Researcher: The target is a universal stress protein from Aeromonadaceae: MFKEILLPLDFEHQDLYAQVVESALRLCHPEGRIHLLYVNPSRVHHAAAPFYSEELLKKQDQAIRDRLEEFMQHHIPAEHRGRLETRHGVVYDTILARAKKLAVNLIIMPASRPGAETYLLGSNSSKVVRHADCAVLVVR

The starting nanobody is: QLQLVESGGGLVQAGGSMRLSCAASRNIVAYLIGWHRQAPGKQRELVAKIFLPVTEYADSVKGRFTISRDNTKNTVYLQMNSLKVEDTAVYYCAAQELFSFPKYWGQGTQVTVSS

Backbone model:
Amino acid sequence: MFKEILLPLDFEHQDLYAQVVESALRLCHPEGRIHLLYVNPSRVHHAAAPFYSEELLKKQDQAIRDRLEEFMQHHIPAEHRGRLETRHGVVYDTILARAKKLAVNLIIMPASRPGAETYLLGSNSSKVVRHADCAVLVVR
Amino acid sequence: QLQLVESGGGLVQAGGSMRLSCAASRNIVAYLIGWHRQAPGKQRELVAKIFLPVTEYADSVKGRFTISRDNTKNTVYLQMNSLKVEDTAVYYCAAQELFSFPKYWGQGTQVTVSS
Repeated sequence: MFKEILLPLDFEHQDLYAQVVESALRLCHPEGRIHLLYVNPSRVHHAAAPFYSEELLKKQDQAIRDRLEEFMQHHIPAEHRGRLETRHGVVYDTILARAKKLAVNLIIMPASRPGAETYLLGSNSSKVVRHADCAVLVVR
Repeated sequence: QLQLVESGGGLVQAGGSMRLSCAASRNIVAYLIGWHRQAPGKQRELVAKIFLPVTEYADSVKGRFTISRDNTKNTVYLQMNSLKVEDTAVYYCAAQELFSFPKYWGQGTQVTVSS
């Protein structure tokens, strides 16, 4: 099925992650790998100490990585575990860049939260669908 | 265990402002912190949540409420502006690990908005 799958994770769609994982496991090739990515949309400037200290960002990055490791161990079978990555940047751009770098052939993302004021795709999933060079599955 | 204590509630007239505080017993950098509220006879609902720099708000409070965090004091704030009578509720602070549901809850603080 798919040998290299990317799961970009975020806070806004936590209630859909069971379905995202289920889809990944159903579509994963027996020799396939599932990569986890969290994109932190903060901007980090060496001169911007009043908003983000280097120490705060390091602690935040480590906490996110620890959560991704726990997520991987609890939800992804050992034979399918790929990379755990955190990045800072524009969310959809970073997802697309990492998908290319990892030679991913499927990205699985949630659409939008049920019951929200909009029934359309979120801005990041919409942009990923429009610009990806690979298959994109949007989970509702 | 992580303990959360809310403060800053009280009585305010419609159109007024109020700031709630949530003091944590230890470092909260690794936690997603949320404000929830429960009006009489209603289910508890998420109002705002923060895991810096990401914030999220319920549609009913967007543009009026602002969540912020002071990691030097292990404190999260909810600034509430342009308050309406329907904002009357007990406000709860909650902490959760990423990719999970709230695990730690405060005792709550009453906010009452009079017309």

Modeller: All structures and outcomes here are computed predictions, untested by experiment.

Researcher: Numbering each chain sequentially, what does P53F do in the binder's CDR2?

Modeller: It is inferior to the start by the score. Neither design has a reliable pose, so contacts cannot say why. The start remains the reference, meaning the best design so far.

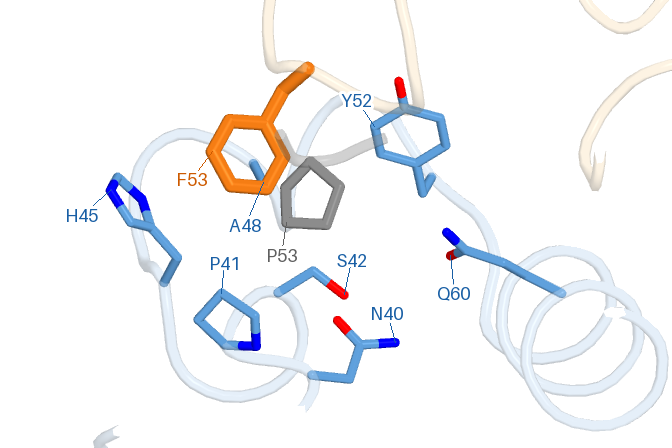
P53F, with the old side chain gray, the new one orange and target residues blue, including P41, S42 and Y52. The close-ups each come from a single predicted structure, whose polar contacts are dashed; the text counts only contacts that most of the models share.

Researcher: What about F51S, in the same loop?

Modeller: It is predicted to weaken binding. An aromatic ring gives way to a small polar group, but the binder's placement stays uncertain.

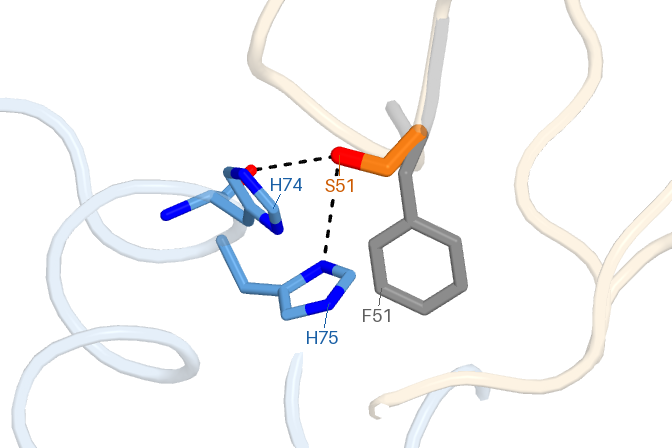
F51S near target H74 and H75, with the old binder overlaid on the new pose.

Researcher: And P53T?

Modeller: A predicted loss. Threonine lifts proline's backbone restraint, which might loosen the loop, though there is no dependable pose to support that.

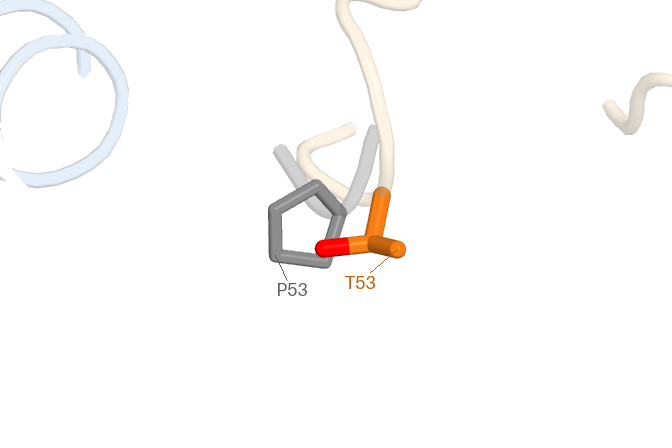
P53T, with the old binder overlaid on the new pose and no target residue near enough to draw.

Researcher: How does the aliphatic replacement P53L fare?

Modeller: It is inferior by the score, with the pose still unresolved. Aromatic, polar and aliphatic side chains all trail proline, suggesting that its shape matters.

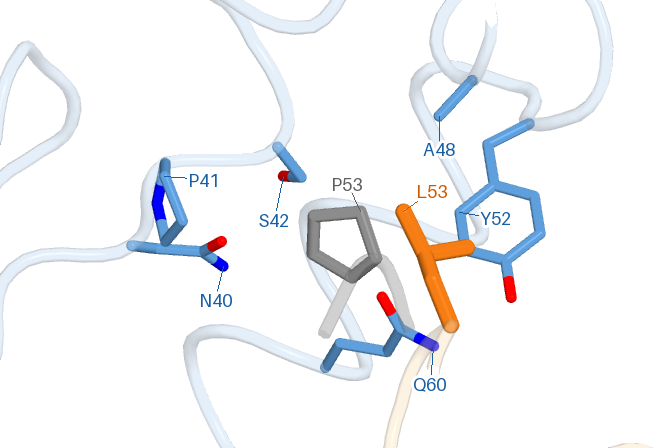
P53L with target residues including P41, S42 and Y52.

Researcher: What happens with F51Y?

Modeller: It is predicted to weaken binding. Only a hydroxyl is added, and the complex is too uncertain to show what it meets.

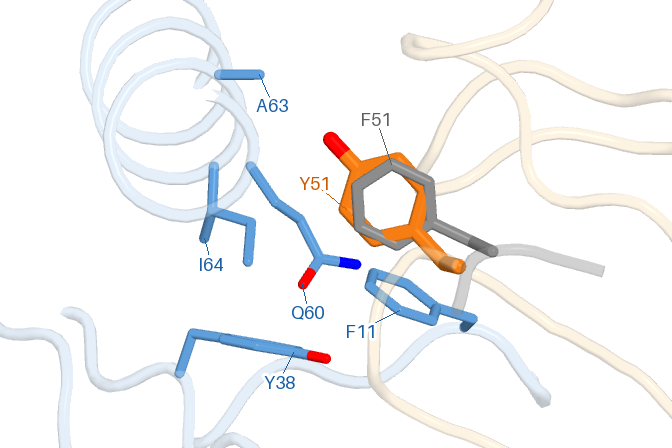
F51Y with target residues including F11, Y38 and I64.

Researcher: And Y31D, in CDR1?

Modeller: A large predicted gain, and it becomes the reference. The binder now has a credible pose, with D31 just grazing target F11 and R67. A small acid plausibly suits the positive R67 better than a bulky ring does, although such light contact doesn't fully explain the gain.

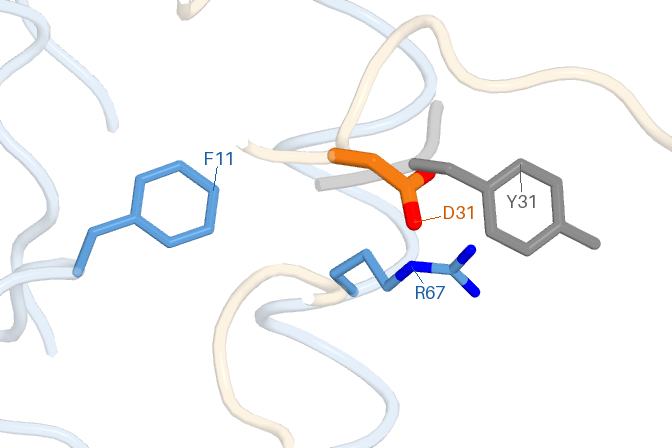
Y31D beside target F11 and R67.

Researcher: With D31 in place, what does L52S do in CDR2?

Modeller: It is far inferior by the score. Leucine rests against target Y52, L56 and L57. Serine keeps the backbone hydrogen bond to target Q60 and both touches and hydrogen-bonds to Y52, but gives up the two leucines. Binder K49 also loses its salt bridge to target E12, and framework R69 and N71 lose hydrogen bonds. This patch seems to need nonpolar bulk.

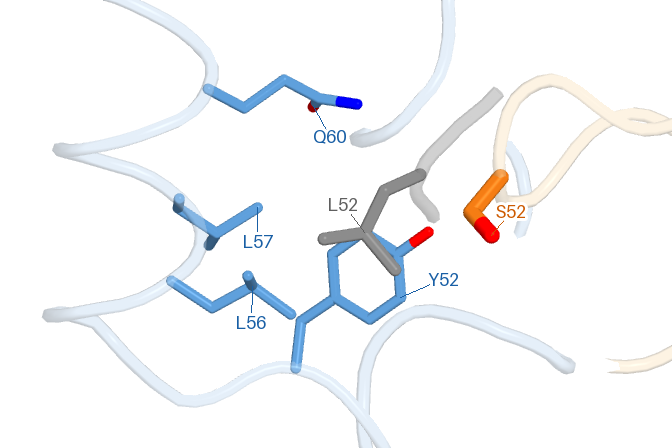
L52S with target Y52, L56, L57 and Q60.

Researcher: What about V29L, in CDR1?

Modeller: It is predicted to strengthen binding and is carried forward. Like valine, leucine contacts target K59 and Q60 and makes a backbone hydrogen bond to Q60, but it also reaches L56. Binder A30 gains contact with target I64 and R67, while binder F51 leaves Q60. The longer side chain probably seats CDR1 better along this helix.

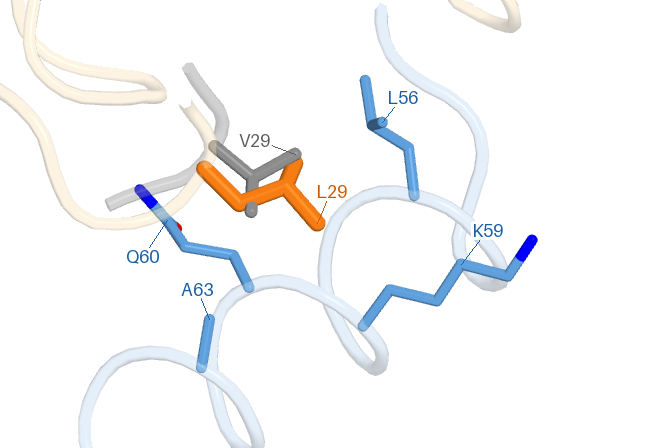
V29L with target L56, K59, Q60 and A63.

Researcher: And L98I, in CDR3?

Modeller: It is about level by the score, so leucine stays. Both isomers contact target F11. Isoleucine trades target I64 for Y38 and R67, and binder E97 gains a salt bridge to R67. These changes may offset one another.

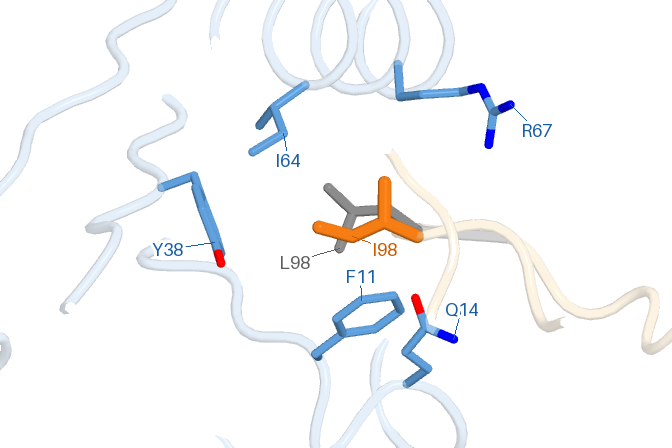
L98I with target residues including F11, Y38, I64 and R67.

Researcher: How does F51Y fare on the present reference?

Modeller: A predicted loss. Binder F51 nestles against target F11, Y38 and I64, whereas tyrosine keeps only F11. Neighbouring contacts rearrange, and binder R69 and N71 lose hydrogen bonds to target Y52 and S53. The hydroxyl is probably poorly accommodated in this largely nonpolar spot.

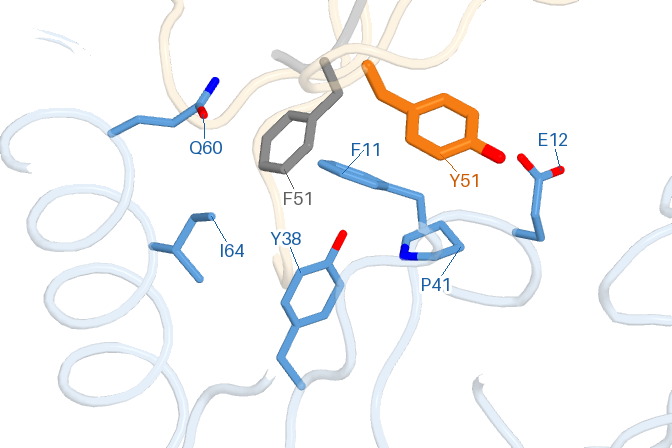
F51Y with target residues including F11, E12, Y38 and I64.

Researcher: What does Q96I do in CDR3?

Modeller: Predicted binding is essentially unchanged, and the reference stands. Either side chain only brushes target F11 and Q14. Binder P53 gains contact with target S42, and binder E56 is no longer close to the like-charged target E12, without evident benefit.

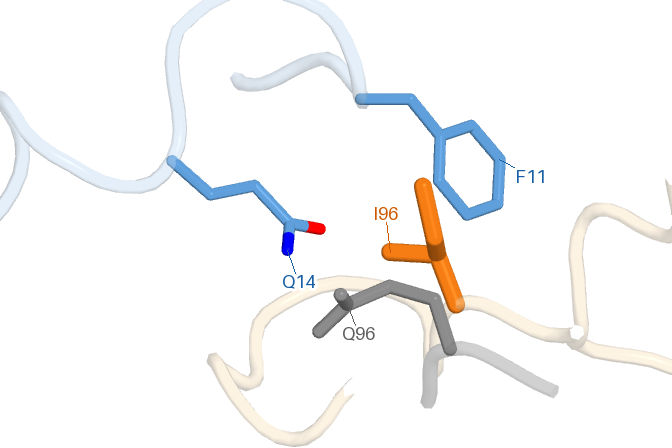
Q96I beside target F11 and Q14.

Researcher: And F101G, further along that loop?

Modeller: It is superior by the score and becomes the reference. Phenylalanine lies against target Q14 and D15, while glycine hardly reaches Q14. Binder S100 gains a hydrogen bond to the Q14 backbone, binder Q96 settles against Q14, and binder V54 meets target F11. In exchange, binder L32 leaves F11, and binder E97 and F99 lose backbone hydrogen bonds to Q14. Removing a large ring from a polar surface may let the loop sit more comfortably.

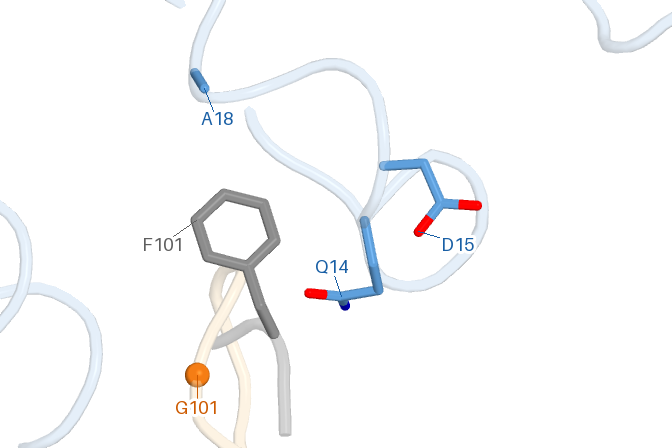
F101G with target Q14, D15 and A18.

Researcher: What about A30Y, in CDR1?

Modeller: It is predicted to weaken binding greatly. Alanine fits against target A63, I64 and R67, and with tyrosine the binder can no longer be placed reliably. The likely reason is too little room for a ring against the helix.

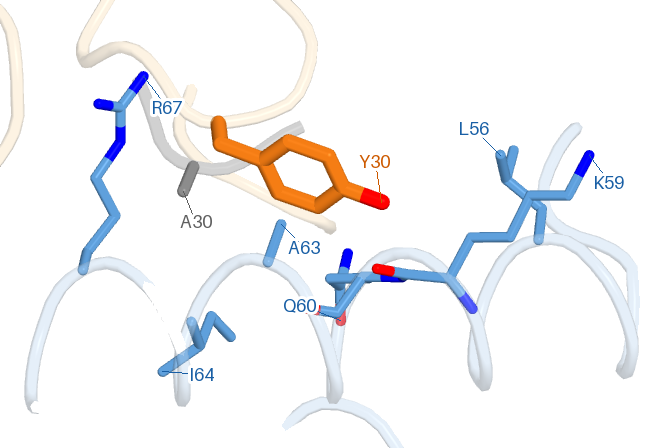
A30Y with target residues including A63, I64 and R67.

Researcher: And P53Y, in CDR2?

Modeller: A large predicted loss. Proline contacts target S42, whereas tyrosine meets target L56 and the pose shifts. Despite some new contacts elsewhere, binder L29, F51 and L52 lose their packing against target L56, I64 and Y52, respectively. As with the other replacements here, the loop may miss proline's compact, constrained shape.

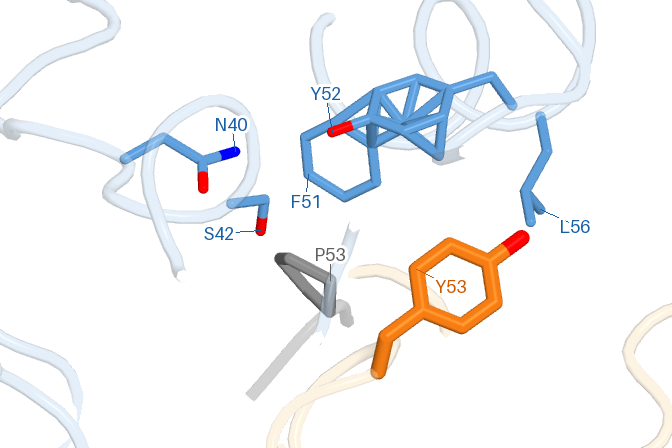
P53Y with target residues including S42, Y52 and L56.

Researcher: What does Q96H do in CDR3?

Modeller: It roughly ties by the score, so glutamine stays. Histidine lies against target Q14 as glutamine does, and binder F99 adds contact with target I64. Taken with the isoleucine variant, this suggests a tolerant position.

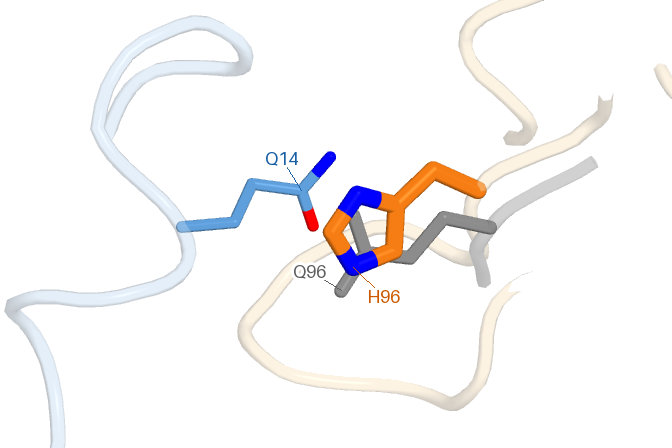
Q96H beside target Q14.

Researcher: Which design is best overall?

Modeller: The one carrying V29L+Y31D+F101G, which is far superior to the start by the score, with moderate confidence in its predicted interface: QLQLVESGGGLVQAGGSMRLSCAASRNILADLIGWHRQAPGKQRELVAKIFLPVTEYADSVKGRFTISRDNTKNTVYLQMNSLKVEDTAVYYCAAQELFSGPKYWGQGTQVTVSS

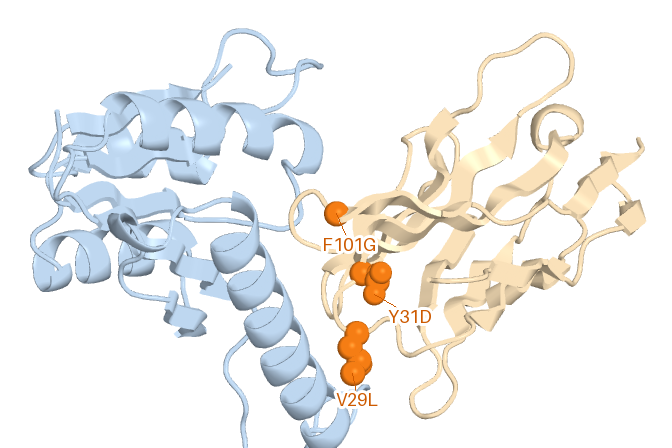
The final complex, with the target pale blue, the binder pale orange and the side chains changed by V29L+Y31D+F101G as orange spheres.

Researcher: What does this target want from a binder?

Modeller: The predictions favor nonpolar packing along the target helix from L56 to F71 and around target F11. On the binder, that means leucine at 29 to reach the helix, a small alanine at 30, phenylalanine at 51 against target F11 and I64, leucine at 52 against target Y52 and L56, and proline at 53. In CDR3, leucine or isoleucine at 98 meets target F11, and F99 lies against target L9, Y38, L68 and F71, though no variant tests it.

Polar contacts surround this core. In the final model, binder D31 and E97 form salt bridges with target R67, binder K49 pairs with target E12, and binder S100 hydrogen-bonds to target Q14. Glycine is favored over phenylalanine at binder position 101, while 96 accepts varied side chains. The predictions disfavor tyrosine at binder positions 30 and 31, serine or tyrosine at 51, serine at 52, and every replacement tried for P53.